# Mutating a minibinder against an OmpA-like domain

The target was an OmpA-like domain-containing protein from Rhodopila.

Target sequence: MRLTFASGQSDLSPESVAAIKQLTASVPSSDATTFNVDAYAPGTPDDPSTARRLSLSRAMAVRSALIADGVPSARIFVRALGAKFGDGPADRADVSVEGTGNQAAQK

Starting binder sequence: SKLLKKKIEDTAEAMEQYIKRNPEIKEEIAEDWFDFLFKKYGKTEKGLKLIFKIAKKRAKKLSKKIEKKVVKVLEKEFEKFKKELNQ

Co-folded model of the target and the binder:
């Protein structure tokens, strides 16, 4: 699941809050389920820390929304990847779910 | 303050897991996490004192070098906080 942010912002849009709620509602209340939050931000080689710190704020905002929806904090893993956004939008966070429930969905 | 302490400890645990995956950049990770903590919880003297107590203990578990850097950053933030209060 991909969430987007306005330039320079770490606030979750109402659409992102709703998407997170739909994701958490679709996941079984299994002890094996984990959430990975990979956040990014635009940056320059001269100042990599600004991108990392914005991406950290984005990751923590997503983590807080997951906790508010009932996900235990021990099952949420965040990364502040800064300007290492690769082929996707720089102003984003990617949320992935790991566990037995997601593997079955391919059938 | 009980809830605040739990939030800071949860944040530190997320930092430590990230450091375990990327030990070569542990100092940058720690600085970024403490900057986040200060921005979110360091606007009051009580919050800043809690951050100092919990963050120093967690940094000490990582290394004395990281502990020294955390204390240095905390001292700078205390001075900025005092300057803002005098205005």
């Amino acid at each position: 699941m991909r969430l987007t942010f306005a330039s320079g912002q770490s606030d979750l849009s109402p659409e992102s809050v709703a998407a997170i709620k739909q994701l958490t509602a679709s996941v079984p209340s299994s002890d094996a389920t984990t959430f990975n939050v990979d956040a990014y931000a635009p940056g320059t080689p001269d100042d990599p820390s600004t991108a990392r710190r914005l991406s950290l704020s984005r990751a923590m905002a997503v983590r807080s929304a997951l906790i508010a929806d009932g996900v235990p904090s021990a099952r949420i893993f965040v990364r502040a990847l800064g300007a290492k956004f690769g082929d996707g939008p720089a102003d984003r966070a990617d949320v992935s779910v790991e566990g037995t429930g997601n593997q079955a969905a391919q059938k | 303050s009980k809830l605040l302490k739990k939030k800071i400890e949860d944040t530190a645990e997320a930092m430590e897991q990230y450091i375990k995956r990327n030990p070569e950049i542990k100092e940058e990770i720690a600085e970024d996490w403490f900057d986040f903590l200060f921005k979110k919880y360091g606007k009051t003297e009580k919050g800043l004192k809690l951050i100092f107590k919990i963050a120093k203990k967690r940094a000490k578990k990582l290394s004395k070098k990281i502990e020294k850097k955390v204390v240095k950053v905390l001292e700078k933030e205390f001075e900025k906080f005092k300057k803002e209060l005098n205005q």

All structures and effects on binding described here were computed, not measured in a laboratory.

## Thr14, Glu21 and Trp32

With threonine in place of the binder's Ala14, glutamate in place of Arg21 and tryptophan in place of Asp32, predicted recognition of the target was far poorer. No reliable complex emerged. Asp32, on the second helix, had formed salt bridges with target Arg52 and Arg53, which an uncharged tryptophan cannot do, although any of the mutations could have contributed.

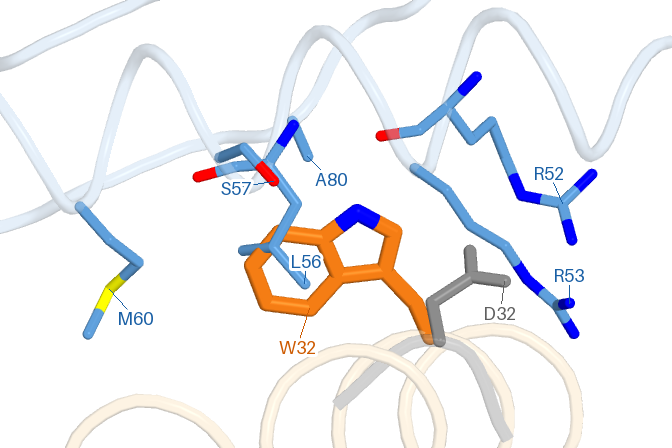
Tryptophan in place of Asp32 near target Arg52 and Arg53, overlaid on the earlier pose, with the old side chain gray, the new one orange and target residues blue. These views use one predicted model apiece and draw its polar contacts as dashes; a bond that most other predictions lack is treated as absent in the text.

## Phe17 and Glu35

Phenylalanine in place of Gln17 and glutamate in place of Asp35 gave a much looser predicted binder than the starting design. Its position on the target was uncertain. Gln17, on the first helix, had rested against target Phe77, and Asp35 had paired with target Arg53. Glutamate preserved the charge, so the bulky ring was a plausible but unproven cause.

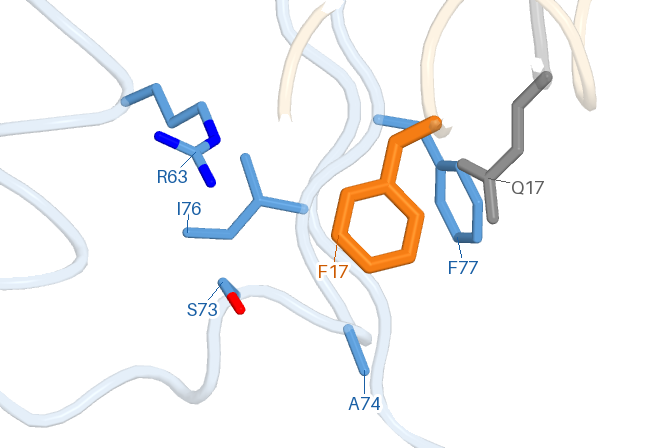
Phenylalanine in place of Gln17, with target Arg63, Ser73 and Phe77.

## Tyr10 and Val14

Against the starting design, the variant with tyrosine in place of Asp10 and valine in place of Ala14 lost heavily on predicted affinity. It could not be docked convincingly. Asp10 had only grazed target Arg63 and Ser73, and Ala14 had no consistent partner, so lost contacts explained little. The larger side chains may have crowded the interface.

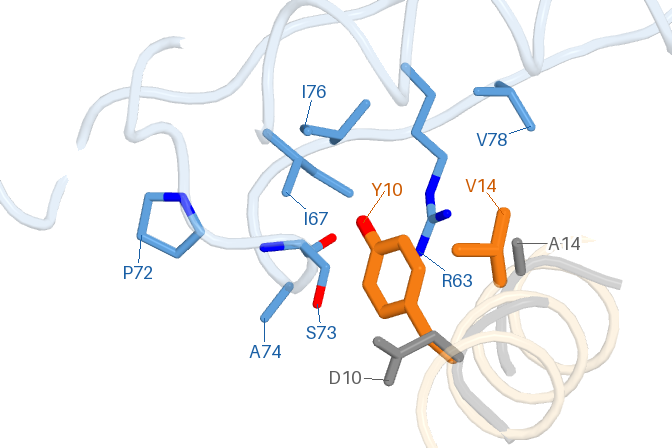
Tyrosine in place of Asp10 and valine in place of Ala14, overlaid on the earlier pose near target Arg63 and Ser73.

## Phe14 and Leu28

Per the model, phenylalanine in place of Ala14 and leucine in place of Glu28 probably impaired recognition severely. Again no dependable pose appeared. Glu28 had merely brushed target Arg52. Every enlargement of Ala14 had now accompanied a steep decline, suggesting limited room there, though none was tested alone.

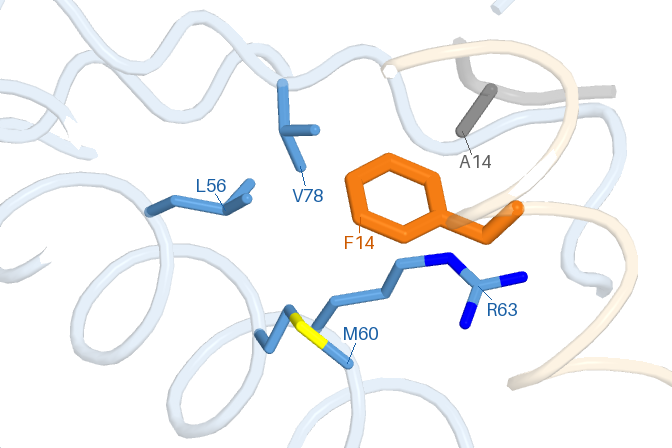
Phenylalanine in place of Ala14, with target Leu56, Met60, Arg63 and Val78.

## Val11 and Phe33

With valine in place of Thr11 and phenylalanine in place of Trp33, predicted recognition was better, and this became the best design so far. Valine lay against target Met60 as threonine had, but offered a wholly nonpolar surface. The smaller ring at position 33 kept target Leu56 and gave up Val78. The binder may have seated more closely, since its Asp10 and Glu13 gained salt bridges to target Arg63, and Glu13 a hydrogen bond to target Ser73.

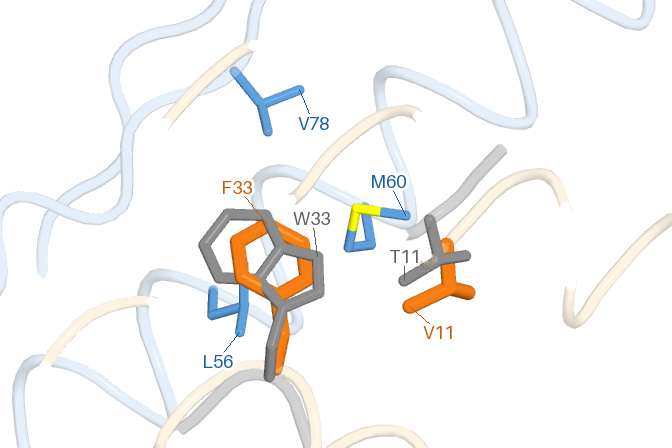
Phenylalanine in place of Trp33 and valine in place of Thr11, with target Leu56, Met60 and Val78.

## Met17, Tyr21 and Gln32

Methionine in place of Gln17, tyrosine in place of Arg21 and glutamine in place of Asp32 gave a far looser predicted binder than the best design so far. Gln17 had hydrogen-bonded to target Arg63 and the backbone of Ser73, Ala74 and Ile76, whereas methionine only rested on Ala74 and Phe77. Tyrosine kept target Phe77 but lost the hydrogen bond to Asn36, and neutral Gln32 forfeited both salt bridges. Together, these polar losses probably accounted for the decline.

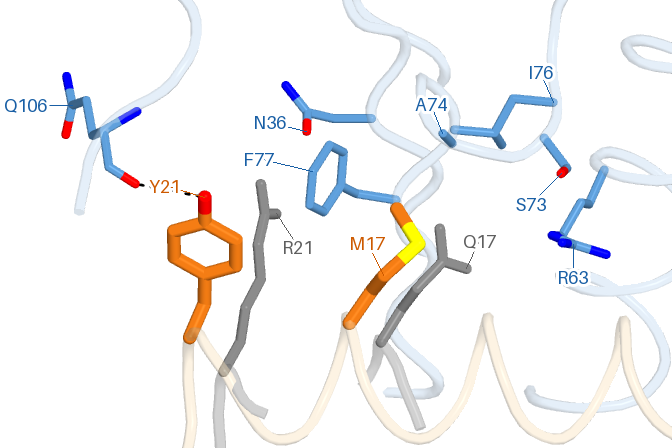
Methionine in place of Gln17 and tyrosine in place of Arg21, with target Asn36, Ala74 and Phe77.

## Ser10 and Asp22

Against the best design so far, serine in place of Asp10 with aspartate in place of Asn22 roughly tied on predicted affinity, and neither was kept. Position 10 exchanged its salt bridge to target Arg63 for hydrogen bonds, one involving backbone, which apparently served about as well. Loop residue 22 lost only a glancing contact with target Arg79.

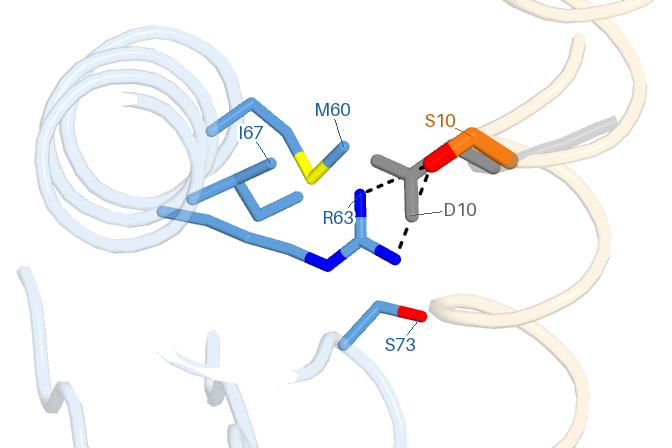
Serine in place of Asp10, with target Met60, Arg63 and Ser73.

## Val17, Leu18 and Tyr32

Per the model, valine in place of Gln17, leucine in place of Tyr18 and tyrosine in place of Asp32 probably weakened recognition greatly. No credible pose remained. Valine and leucine lacked the polar groups with which Gln17 and Tyr18 had bonded to the target backbone, the latter at Ala80. The charge facing target Arg52 and Arg53 was also gone.

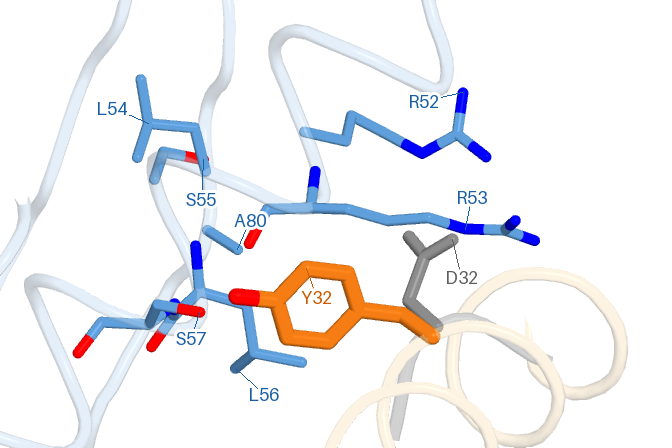
Tyrosine in place of Asp32, overlaid on the earlier pose near target Arg52 and Arg53.

## Val21, Glu32 and Thr33

With valine in place of Arg21, glutamate in place of Asp32 and threonine in place of Phe33, predicted recognition was much poorer. The complex could not be modelled with confidence. Retaining a negative charge at position 32 was therefore not enough, perhaps because valine could not hydrogen-bond to target Asn36 and threonine offered target Leu56 little surface.

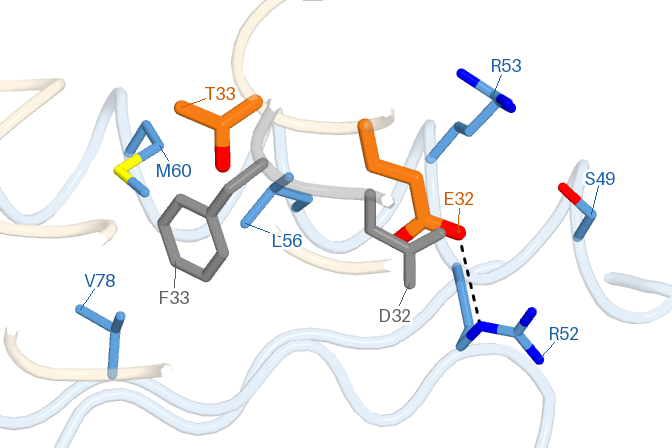
Glutamate in place of Asp32 and threonine in place of Phe33, with target Arg52, Arg53 and Leu56.

## Ser10, Lys28 and Phe35

Serine in place of Asp10, lysine in place of Glu28 and phenylalanine in place of Asp35 gave a far tighter predicted binder. It became the best design so far, carrying Val11 and Phe33 forward. Ser10 again hydrogen-bonded to target Arg63, while binder Gln17 lost its bond to that residue. Lys28 stayed against target Arg52, with like charges replacing a salt bridge. Phe35 also surrendered a salt bridge but lay against target Arg53, and aromatic rings can pack well on arginine. The earlier tie with Ser10 pointed to positions 28 or 35 as the source of the gain, although the contacts did not readily explain its size.

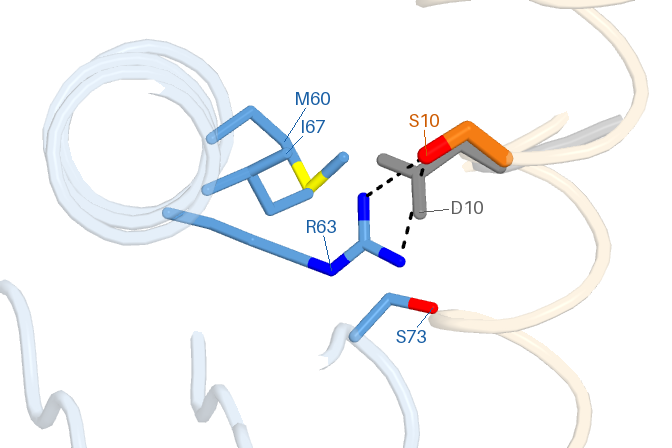
Serine in place of Asp10, with target Arg63, Ile67 and Ser73.

## Phe18 and Ile21

Against this new best design, phenylalanine in place of Tyr18 with isoleucine in place of Arg21 lost badly on predicted affinity. The new side chains still touched target Arg79 and Phe77, respectively, but the hydrogen bonds to the Ala80 backbone and to Asn36 disappeared. Packing alone seemed insufficient along these target strands.

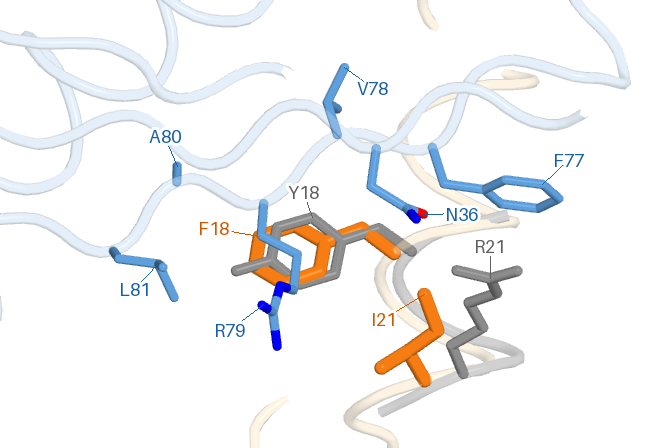
Phenylalanine in place of Tyr18 and isoleucine in place of Arg21, with target Asn36, Phe77, Arg79 and Ala80.

## Glu25, Tyr33 and Asp35

Per the model, glutamate in place of Ile25, tyrosine in place of Phe33 and aspartate in place of Phe35 probably impaired recognition sharply. Loop position 25 had no lasting target contact either way. Tyr33 still met target Leu56 and Met60, now bringing a hydroxyl to that nonpolar patch, and Asp35 restored the salt bridge to target Arg53. The first helix seemed to shift, gaining contacts with target Val78 but losing those of Glu13 with target Arg63 and of Gln17 with target Ile76 and Phe77.

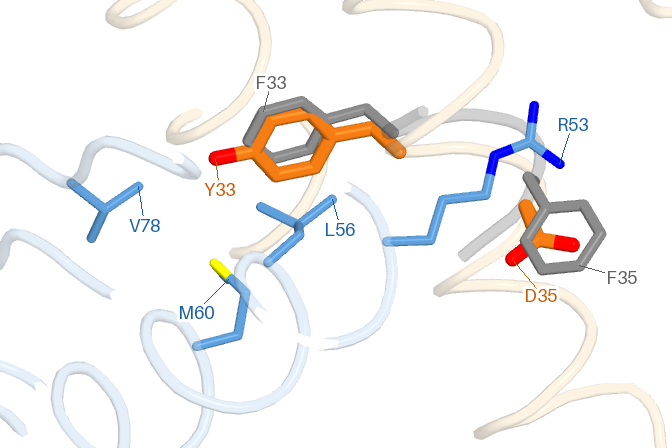
Tyrosine in place of Phe33 and aspartate in place of Phe35, with target Arg53, Leu56 and Met60.

## Ile17 and Gly21

With isoleucine in place of Gln17 and glycine in place of Arg21, predicted recognition was far poorer. Isoleucine kept target Phe77 but none of glutamine's hydrogen bonds to the backbone. Glycine lost both target Asn36 and Phe77, and its flexibility may also have loosened the helix.

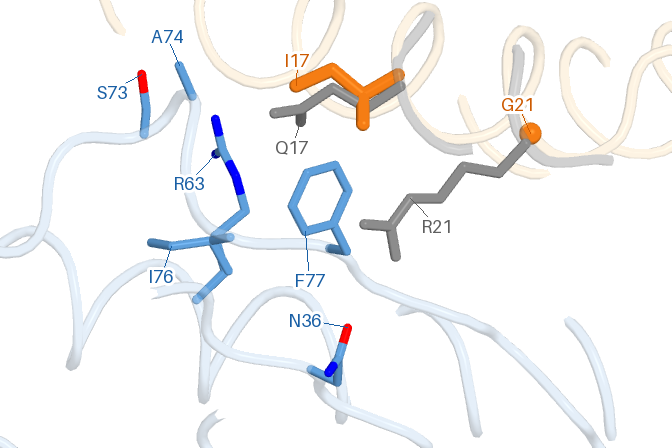
Isoleucine in place of Gln17 and glycine in place of Arg21, with target Asn36, Ile76 and Phe77.

## Glu18, Ser32 and Thr33

Glutamate in place of Tyr18, serine in place of Asp32 and threonine in place of Phe33 gave a much looser predicted binder, with no trustworthy pose. The mutations removed the rings that had covered target Arg79, Leu56 and Met60, along with the charge facing Arg52 and Arg53. Their separate costs could not be distinguished.

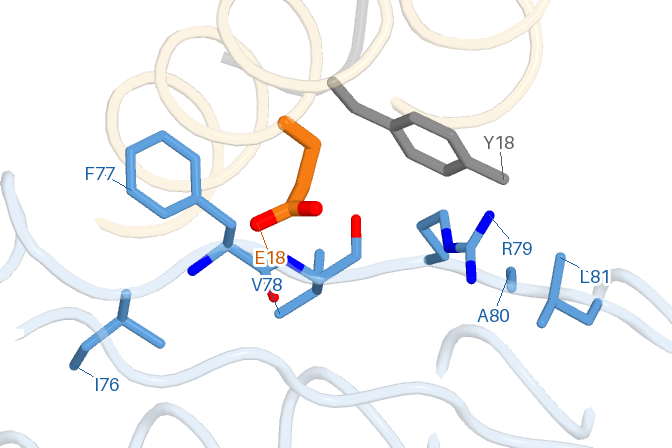
Glutamate in place of Tyr18, overlaid on the earlier pose near target Arg79 and Ala80.

## Gly10, Thr18 and Asn81

Against the best design so far, glycine in place of Ser10, threonine in place of Tyr18 and asparagine in place of Phe81 lost heavily on predicted affinity. Gly10 retained only the backbone hydrogen bond to target Arg63. Thr18, apparently too short to reach target Arg79 and Ala80, just skimmed Val78. Binder position 81, on the fourth helix, had no stable target contact, though it may have supported the fold.

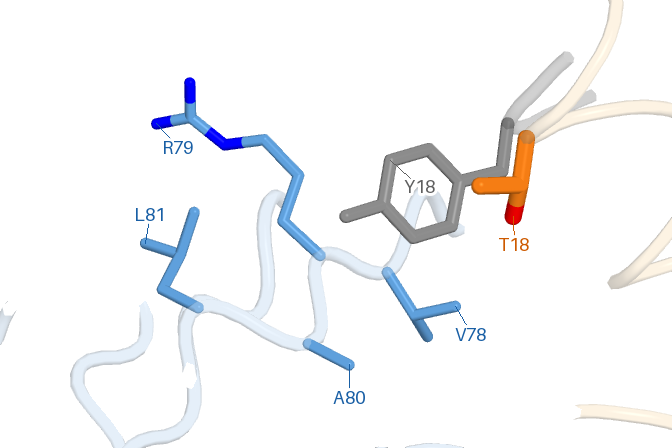
Threonine in place of Tyr18, with target Val78, Arg79 and Ala80.

## Leu18 and Tyr32

Per the model, leucine in place of Tyr18 and tyrosine in place of Asp32 probably reduced recognition greatly. Leucine scarcely reached target Val78 and Arg79 and lost the hydrogen bond to Ala80. Tyr32 lay against target Arg52 and Arg53 and hydrogen-bonded to Ser49, but both salt bridges vanished, as did binder Lys28's contact with Arg52. The new bond evidently did not compensate.

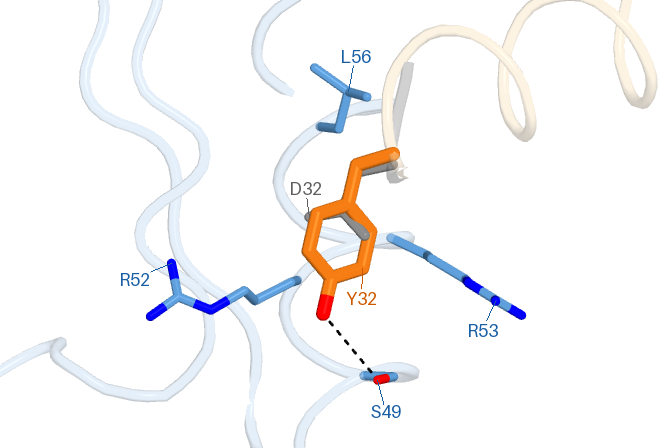
Tyrosine in place of Asp32, with target Ser49, Arg52 and Arg53.

## Ala11, Asp13 and Asp31

With alanine in place of Val11, aspartate in place of Glu13 and aspartate in place of Glu31, predicted recognition was far poorer. Alanine made only slight contact with target Met60. Asp13, one methylene shorter than glutamate, lost both target Arg63 and Ser73. Asp31 gained a salt bridge to target Arg53, but the lost reach on the first helix seemed to matter more.

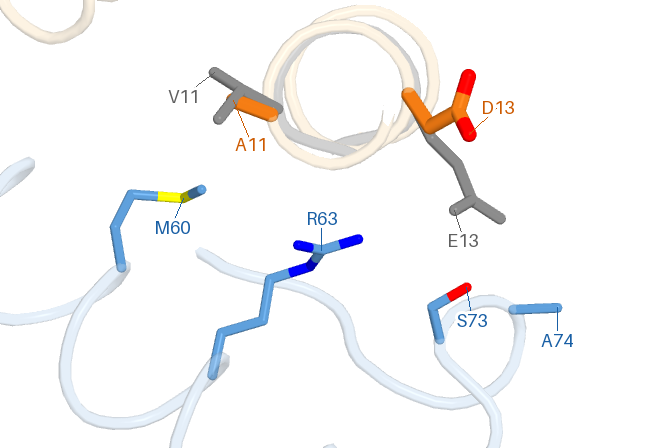
Aspartate in place of Glu13 and alanine in place of Val11, with target Met60, Arg63 and Ser73.

## The resulting design and the target's preferences

The best design overall carried Ser10, Val11, Lys28, Phe33 and Phe35. Its interface was modelled confidently, and it was predicted to bind far better than the starting design.

Final binder sequence: SKLLKKKIESVAEAMEQYIKRNPEIKEKIAEDFFFFLFKKYGKTEKGLKLIFKIAKKRAKKLSKKIEKKVVKVLEKEFEKFKKELNQ

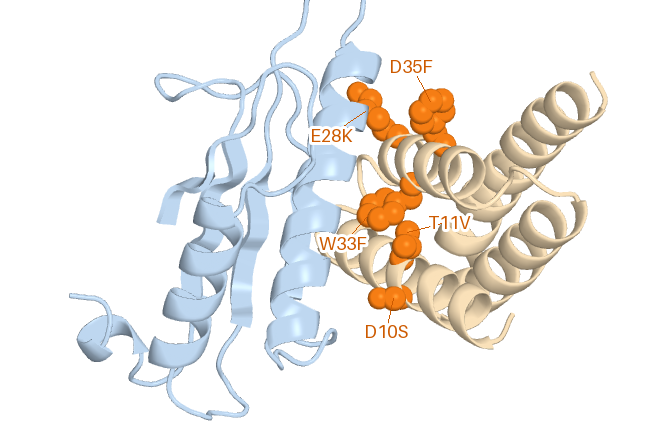
The final complex, with the target pale blue, the binder pale orange and side chains that differ from the start as orange spheres.

Because mutations always came in groups, preferences at single positions remained inferences. At the target's nonpolar patch of Leu56 and Met60, the predictions favored valine at binder position 11, a small alanine at 14, and phenylalanine at 33 beside the unchanged Phe36.

Around that patch they favored polar groups with the right reach. Binder Ser10 and Glu13 engaged target Arg63, Gln17 bonded to the target backbone at Ser73, Ala74 and Ile76, Tyr18 to the backbone at Ala80, and Arg21 to target Asn36. Facing target Arg52 and Arg53, they favored aspartate at binder position 32, flanked by Lys28 and Phe35 rather than further acids.

The predictions disfavored designs that enlarged binder position 14, shortened 11 and 13, replaced Asp32, put a hydroxyl at 33, or traded the hydrogen bonds at 17, 18 and 21 for packing alone.